Q: The target is 50S ribosomal protein L29 from Bacillaceae, with the sequence: MCKVASDLKNGLNLSEQTMDDLKARYHVLMKELKTAREAFQFERTSSVKMEMVYIIEELKNRKVKKEEQS

The starting binder is a 93-residue minibinder: PSVIEWLIDKIIELLVAVQETDDKDEIVATFRARMKQIIEELEKMLGKKLKGLPDEAEEAAARMARMKDVDDIREYIFDVLEEFVDRVEKQEN

Backbone model:
Amino acid sequence: MCKVASDLKNGLNLSEQTMDDLKARYHVLMKELKTAREAFQFERTSSVKMEMVYIIEELKNRKVKKEEQS
Amino acid sequence: PSVIEWLIDKIIELLVAVQETDDKDEIVATFRARMKQIIEELEKMLGKKLKGLPDEAEEAAARMARMKDVDDIREYIFDVLEEFVDRVEKQEN
Repeated sequence: MCKVASDLKNGLNLSEQTMDDLKARYHVLMKELKTAREAFQFERTSSVKMEMVYIIEELKNRKVKKEEQS
Repeated sequence: PSVIEWLIDKIIELLVAVQETDDKDEIVATFRARMKQIIEELEKMLGKKLKGLPDEAEEAAARMARMKDVDDIREYIFDVLEEFVDRVEKQEN
């Protein structure tokens, strides 16, 4: 399962996006999650939640990296 | 930025903060503190009380405190915050 999650994360190019772009993407995904849940599209909700988790992990990693470089 | 855009930014900050530690007590305390601040600011922005939301946030925190697995707590926080945003959006009509 970690291999599949890692492959999806690499395909999203999260490291290439600005902080503002990642936050905007998170907002869009939250709206998609709401829509998918209301429509009982459980496979879609799982996919959306996974991408949202990856965004949060990327933002955390940037915060840690920034602290190490200062 | 709209109230919802501000809220999403605060939700992201909360989620990042709870990912920074594996200490259950710190995670629950962070959730409680940040949700209280978020609700207070939302009430100022909207000019009205958010009936039920403070009590629901505290009930969620109490449920988290009874969980054993930190990963389950983080997943639950994610779901609670998504529903919270939905409730705030509905109050704006």

Where do they meet?

A: The binder's first and fourth helices lie against a helical site where target Tyr26, Met30, Leu33, Met52, Ile56 and Leu59 sit among charged residues, mostly lysines. Every structure here, and every gain, loss or neutral effect, is a computational estimate rather than a measurement. Each variant is compared with the parent, the best design so far.

Q: What does p.Leu15Gly + p.Glu20Ser + p.Phe78Asp do to the binder?

A: Leu15 packs against target Tyr26 and Ile56, Glu20 forms a salt bridge with target Lys63, and Phe78 rests on target Tyr26, Leu33, Lys49 and Met52. The calculation is about neutral, so the parent stays. The replacements only graze the target. New contacts elsewhere, including a backbone hydrogen bond from binder Gln19 to target Lys60, may compensate.

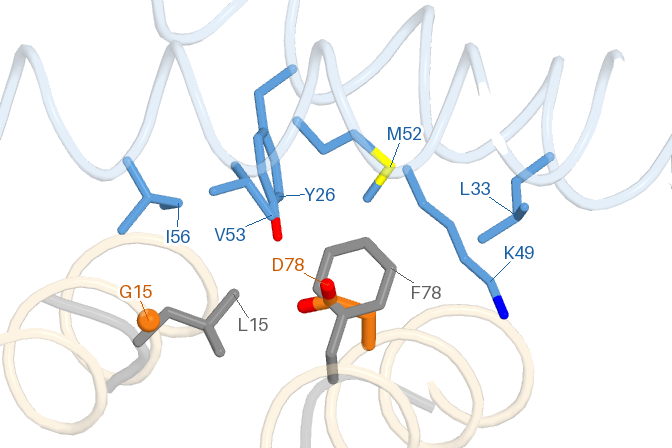
Binder p.Phe78Asp + p.Leu15Gly near target Tyr26, Leu33, Met52 and Ile56, with old side chains gray, new ones orange and target residues blue. Each close-up shows one of several predicted models, with close polar atoms joined by dashes; some don't hold up in repeat predictions, and the text doesn't count them.

Q: And p.Ile12Phe + p.Glu82Thr + p.Asp86Lys + p.Glu89Leu?

A: Ile12 packs on target Lys23, Tyr26 and Ile56. Glu82 and Asp86 pair with target Arg37 and Lys34 respectively, while Glu89 has no steady partner. The variant is disfavored by the calculation, with no reliable pose. Removing acids and adding lysine opposite a positive surface may be responsible.

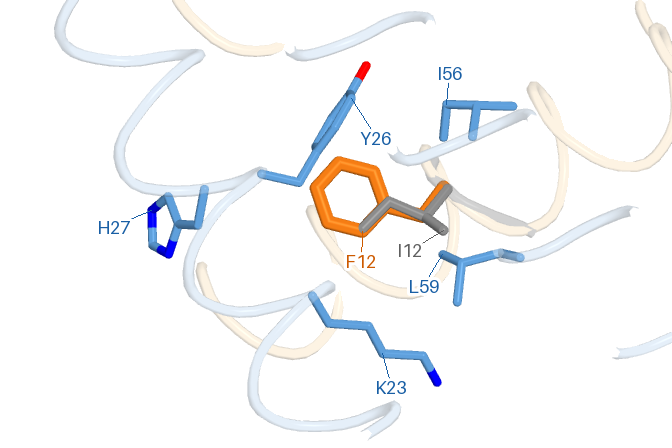
Binder p.Ile12Phe, overlaid on the parent's pose, near target Lys23, Tyr26 and Ile56.

Q: What about p.Ile8Met + p.Asp9Trp + p.Leu15Tyr + p.Asp79Val?

A: Ile8 touches target His27, and Leu15 target Tyr26 and Ile56. Asp9 pairs with target Lys23, and Asp79 with target Arg37 and Lys49. This is computed to be unfavorable, and the binder's placement becomes uncertain. Lost charge pairs or crowding by the new rings could explain it.

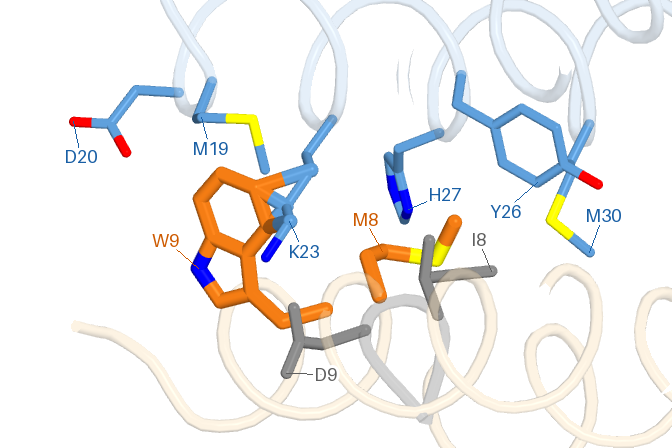
Binder p.Ile8Met + p.Asp9Trp near target Lys23, Tyr26 and His27.

Q: How does p.Glu5Asp + p.Val16Glu + p.Glu75Gly + p.Asp86Asn fare?

A: Glu5 has no steady contact, Val16 packs on target Leu59 and Lys60, and Glu75 and Asp86 bridge to target Lys49 and Lys34. The calculation disfavors it and finds no convincing pose. A charge beside leucine may be costly, as may a helix-loosening glycine.

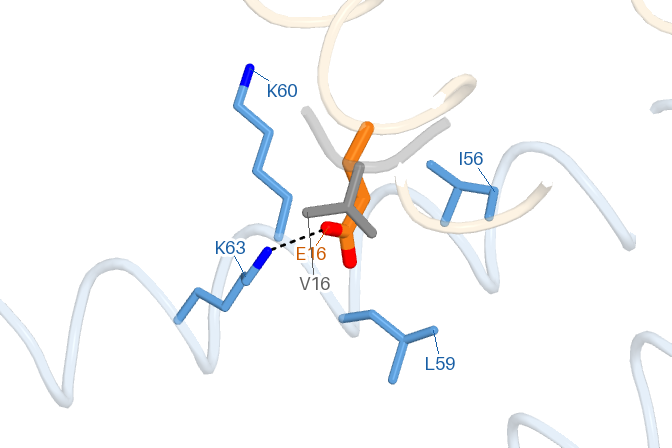
Binder p.Val16Glu near target Ile56, Leu59 and Lys60.

Q: What happens with p.Val3Ala?

A: Val3 makes no lasting target contact. The computed result is essentially unchanged, and the parent stays. Alanine also lies clear of the interface, which probably explains the indifference.

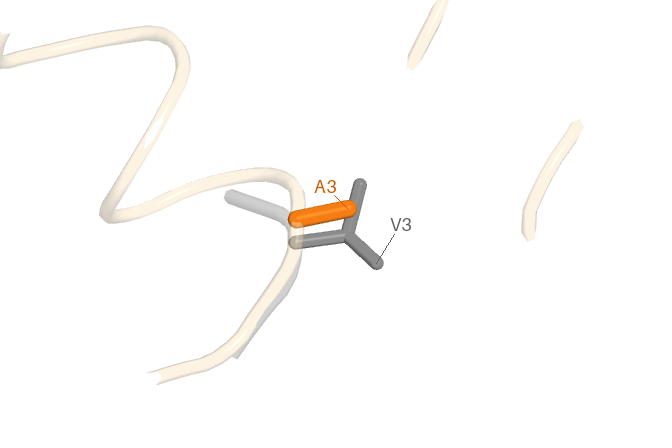
Binder p.Val3Ala, with no target residue close enough to draw.

Q: And p.Asp9Glu + p.Phe78Trp + p.Val85Leu?

A: Asp9 pairs with target Lys23, Phe78 lies on the patch around target Leu33 and Met52, and Val85 touches target Met30. The combination is computed to be unfavorable, without a dependable pose. Each mutation keeps its chemical character but adds size, so crowding is plausible.

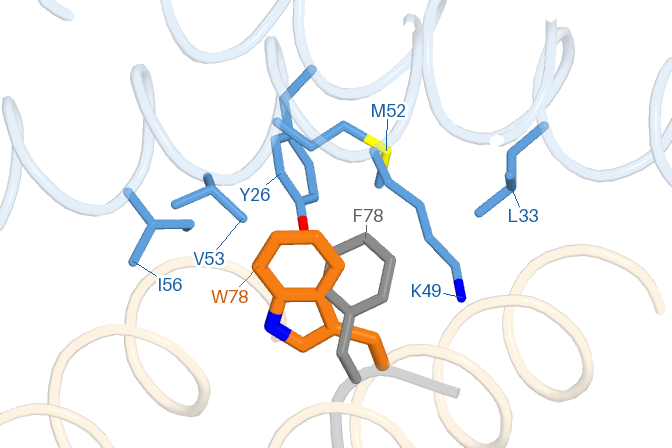
Binder p.Phe78Trp near target Tyr26, Leu33, Lys49 and Met52.

Q: What of p.Glu5Arg + p.Glu75Asp + p.Glu89Val?

A: Only Glu75 has a steady partner, target Lys49. The variant is disfavored by the calculation, and no clear pose emerges. Aspartate has less reach, and the binder becomes less negative, which may suit this basic site poorly.

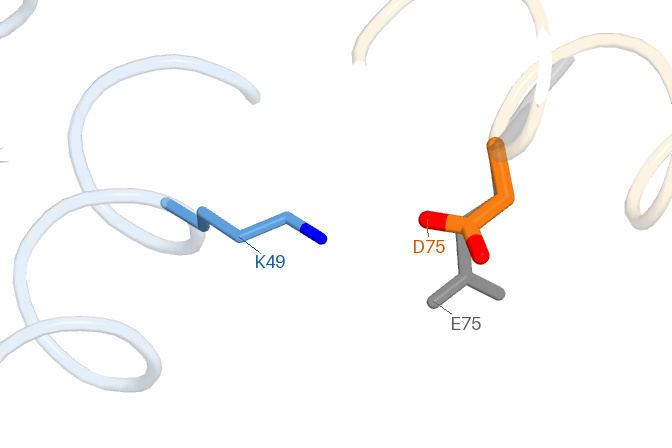
Binder p.Glu75Asp, overlaid on the parent's pose, near target Lys49.

Q: How about p.Asp9Gln + p.Glu82Trp + p.Glu89Tyr?

A: Asp9 pairs with target Lys23, Glu82 touches target Met30 and pairs with Arg37, and Glu89 is free. The calculation disfavors the set and cannot place it reliably. Lost negative charge and added bulk are both possible causes.

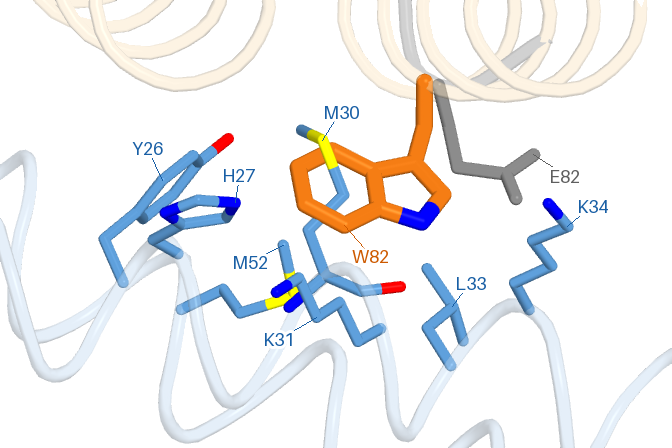
Binder p.Glu82Trp, overlaid on the parent's pose, near target Met30, Leu33 and Lys34.

Q: And p.Ile4Asp + p.Ile12Gln + p.Glu89Lys?

A: Ile4 brushes target His27, Ile12 sits on target Lys23, Tyr26 and Ile56, and Glu89 has no steady contact. This is computed to be unfavorable, with the pose unresolved. Glutamine may suit that hydrophobic spot poorly, though the charge changes could also matter.

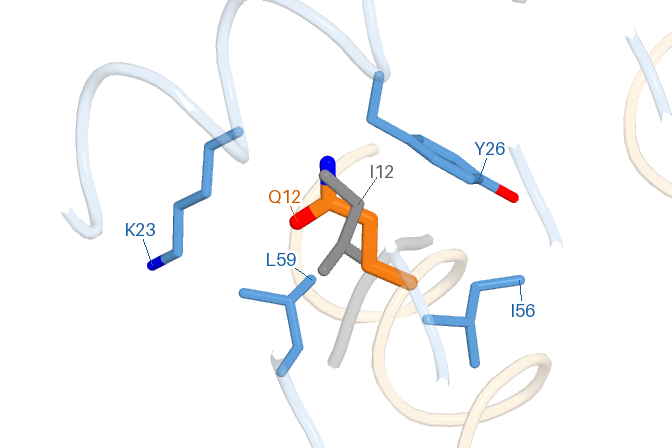
Binder p.Ile12Gln near target Tyr26, Ile56 and Leu59.

Q: What does p.Glu89His do?

A: Glu89 has no regular partner. The calculation sees little difference, so the starting design remains the parent. Histidine finds no partner either, and the salt bridge from binder Glu75 to target Lys49 drops out at no apparent cost.

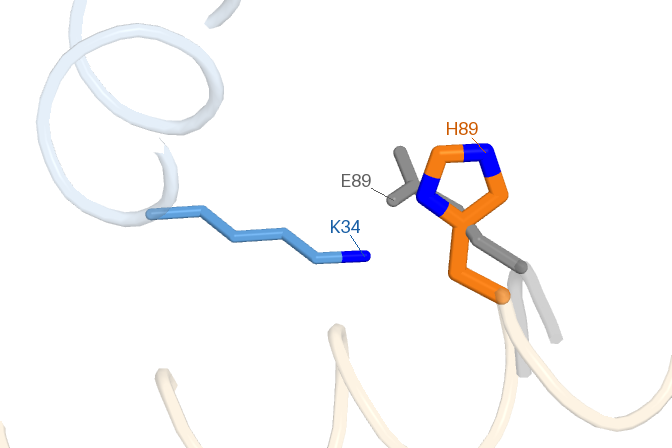
Binder p.Glu89His near target Lys34.

Q: What about p.Glu5His + p.Ile8Val + p.Glu82Tyr + p.Glu83Asp?

A: Glu5 and Glu83 lack steady contacts, Ile8 touches target His27, and Glu82 touches target Met30 and pairs with Arg37. The variant is favored by the calculation and becomes the parent.

Tyr82 spreads across target Met30, Leu33, Lys34 and Arg37, and hydrogen-bonds to the Lys34 backbone. Asp83 takes up a salt bridge with target Arg37, Val8 touches target His27 and Met30, and His5 grazes that histidine. Binder Asp9, Glu75 and Asp79 each lose a salt bridge. A ring can cover both hydrophobic residues and the carbon stems of basic ones, which may outweigh those losses, though no mutation is isolated.

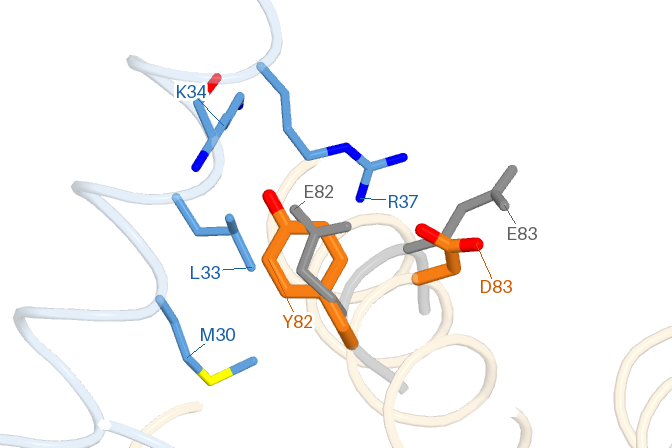
Binder p.Glu82Tyr + p.Glu83Asp near target Met30, Leu33, Lys34 and Arg37.

Q: And p.Phe78Leu?

A: Phe78 now packs on target Leu33, Lys49 and Met52. The mutation is computed to be unfavorable. Leucine only skims target Tyr26, Met52 and Val53, and binder Val8 and Tyr82 lose target Met30. The ring seems to help seat this parent, although aspartate here was tolerated alongside other mutations in the starting design.

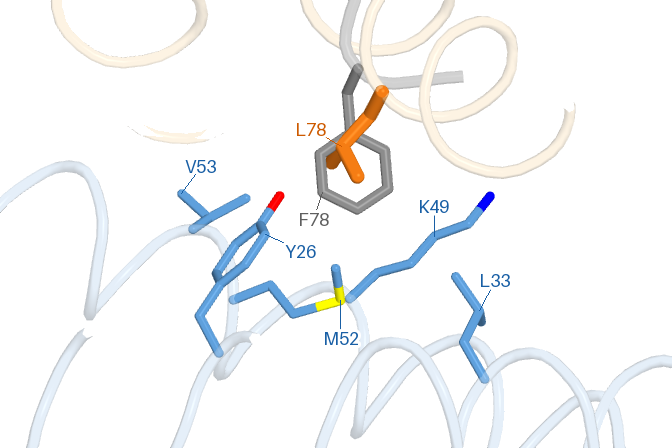
Binder p.Phe78Leu near target Leu33, Lys49 and Met52.

Q: How does p.Ile11Gln fare?

A: Ile11 has no steady target contact. The calculation strongly favors this mutation, and it is carried forward. Gln11 has no steady contact either, so direct interactions do not explain the gain. Elsewhere, binder Val8 reaches target Tyr26, Asp9 hydrogen-bonds to target His27, and Glu89 pairs with target Lys34, while Tyr82 loses its hydrogen bond. The helices may settle differently.

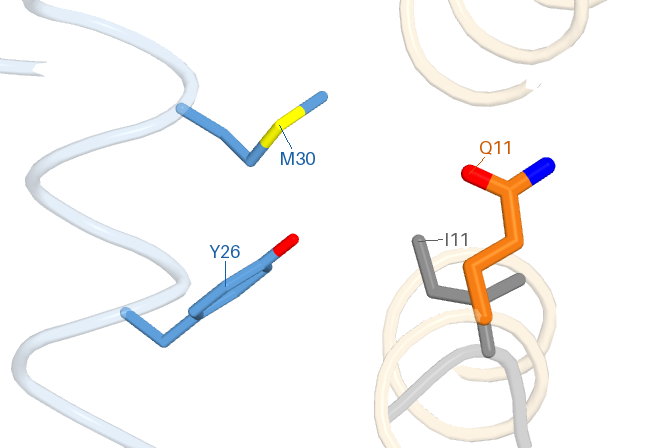
Binder p.Ile11Gln near target Tyr26 and Met30.

Q: What of p.Ile12Leu + p.Leu81Gly + p.Asp86Ser?

A: Ile12 packs on target Lys23, Tyr26 and Ile56, Leu81 has no steady contact, and Asp86 pairs with target Lys34. Computed to be favorable, this becomes the parent. Leu12 lies on target Tyr26 and Leu59, while Gly81 and Ser86 hold no steady contacts. Binder Val16 regains target Leu59 and Phe78 reaches target Ile56. Better hydrophobic fit may outweigh the lost salt bridge, but the credit cannot be divided.

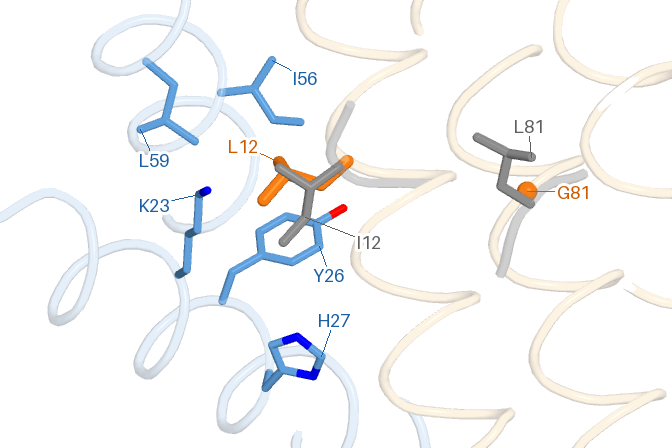
Binder p.Ile12Leu + p.Leu81Gly near target Tyr26, Ile56 and Leu59.

Q: And p.Val8Ile + p.Leu46Ile + p.Tyr82Ala?

A: Val8 touches target Tyr26 and His27, Leu46 has no steady contact, and Tyr82 covers target Met30, Leu33, Lys34 and Arg37. The variant is strongly disfavored by the calculation. Ile8 adds target Met30 and Ile46 stays clear, but Ala82 hardly reaches target Leu33 and Arg37. Losing the ring's broad packing is the likeliest cause.

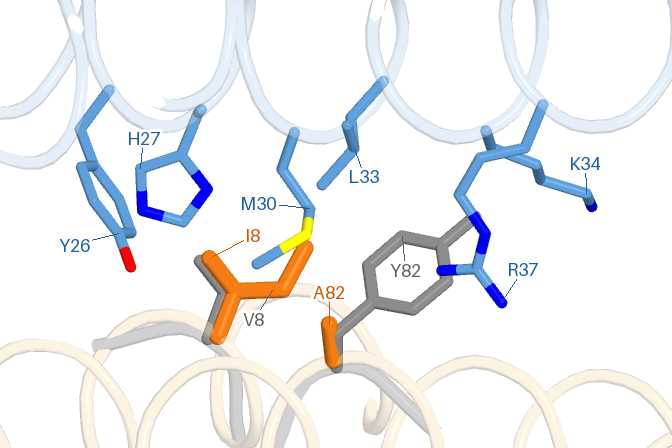
Binder p.Val8Ile + p.Tyr82Ala near target His27, Met30, Leu33 and Arg37.

Q: What about p.Leu12Ala + p.Asp72Ala + p.Arg74Ile + p.Glu75Asn?

A: Leu12 packs on target Tyr26 and Leu59, Glu75 again pairs with target Lys49, and the others lack steady contacts. This is computed to be highly unfavorable, leaving no trustworthy pose. Alanine may leave a hydrophobic gap, and asparagine cannot form the salt bridge.

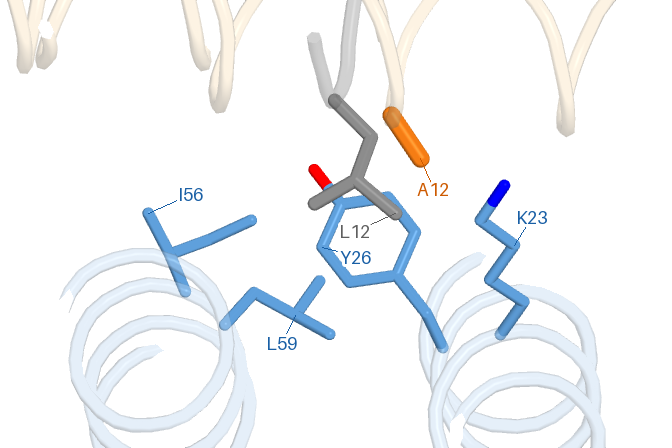
Binder p.Leu12Ala near target Tyr26, Ile56 and Leu59.

Q: Which design is best overall?

A: The one carrying p.Glu5His + p.Ile8Val + p.Ile11Gln + p.Ile12Leu + p.Leu81Gly + p.Glu82Tyr + p.Glu83Asp + p.Asp86Ser. The calculation strongly favors it over the start and predicts its interface with confidence.

Its sequence is: PSVIHWLVDKQLELLVAVQETDDKDEIVATFRARMKQIIEELEKMLGKKLKGLPDEAEEAAARMARMKDVDDIREYIFDVGYDFVSRVEKQEN

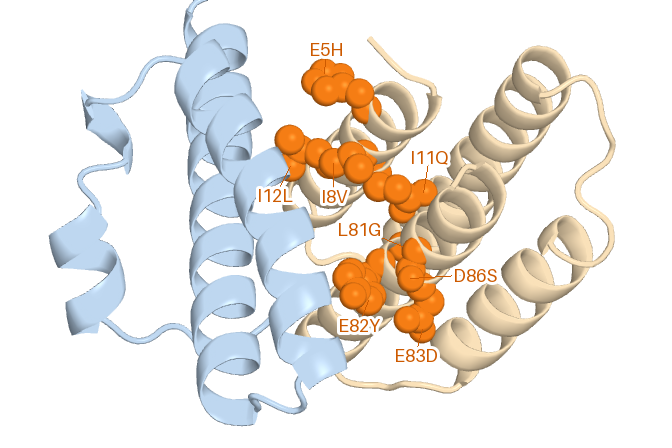
The final complex, with the target pale blue, the binder pale orange and side chains that differ from the start as orange spheres.

Q: What does this target want from a binder?

A: The predictions favor aliphatic side chains on the first helix, with Val8, Leu12, Leu15 and Val16 lining target Tyr26, His27, Ile56 and Leu59. They also prefer glutamine to isoleucine at binder position 11, for unclear reasons. On the fourth helix they favor aromatics: Phe78 against target Leu33, Lys49, Met52 and Ile56, and Tyr82 across target Met30, Leu33, Lys34 and Arg37. Acids complete the rim, with Glu20 meeting target Lys63, Glu75 and Asp79 meeting target Lys49, and Glu89 meeting target Lys34, though individual salt bridges appear expendable.

The predictions argue against leucine at binder position 78. Less certainly, since these mutations come in groups, they argue against alanine at 82, tryptophan at 78 or 82, small, polar or aromatic residues at 12, and removing several acids that face this basic site.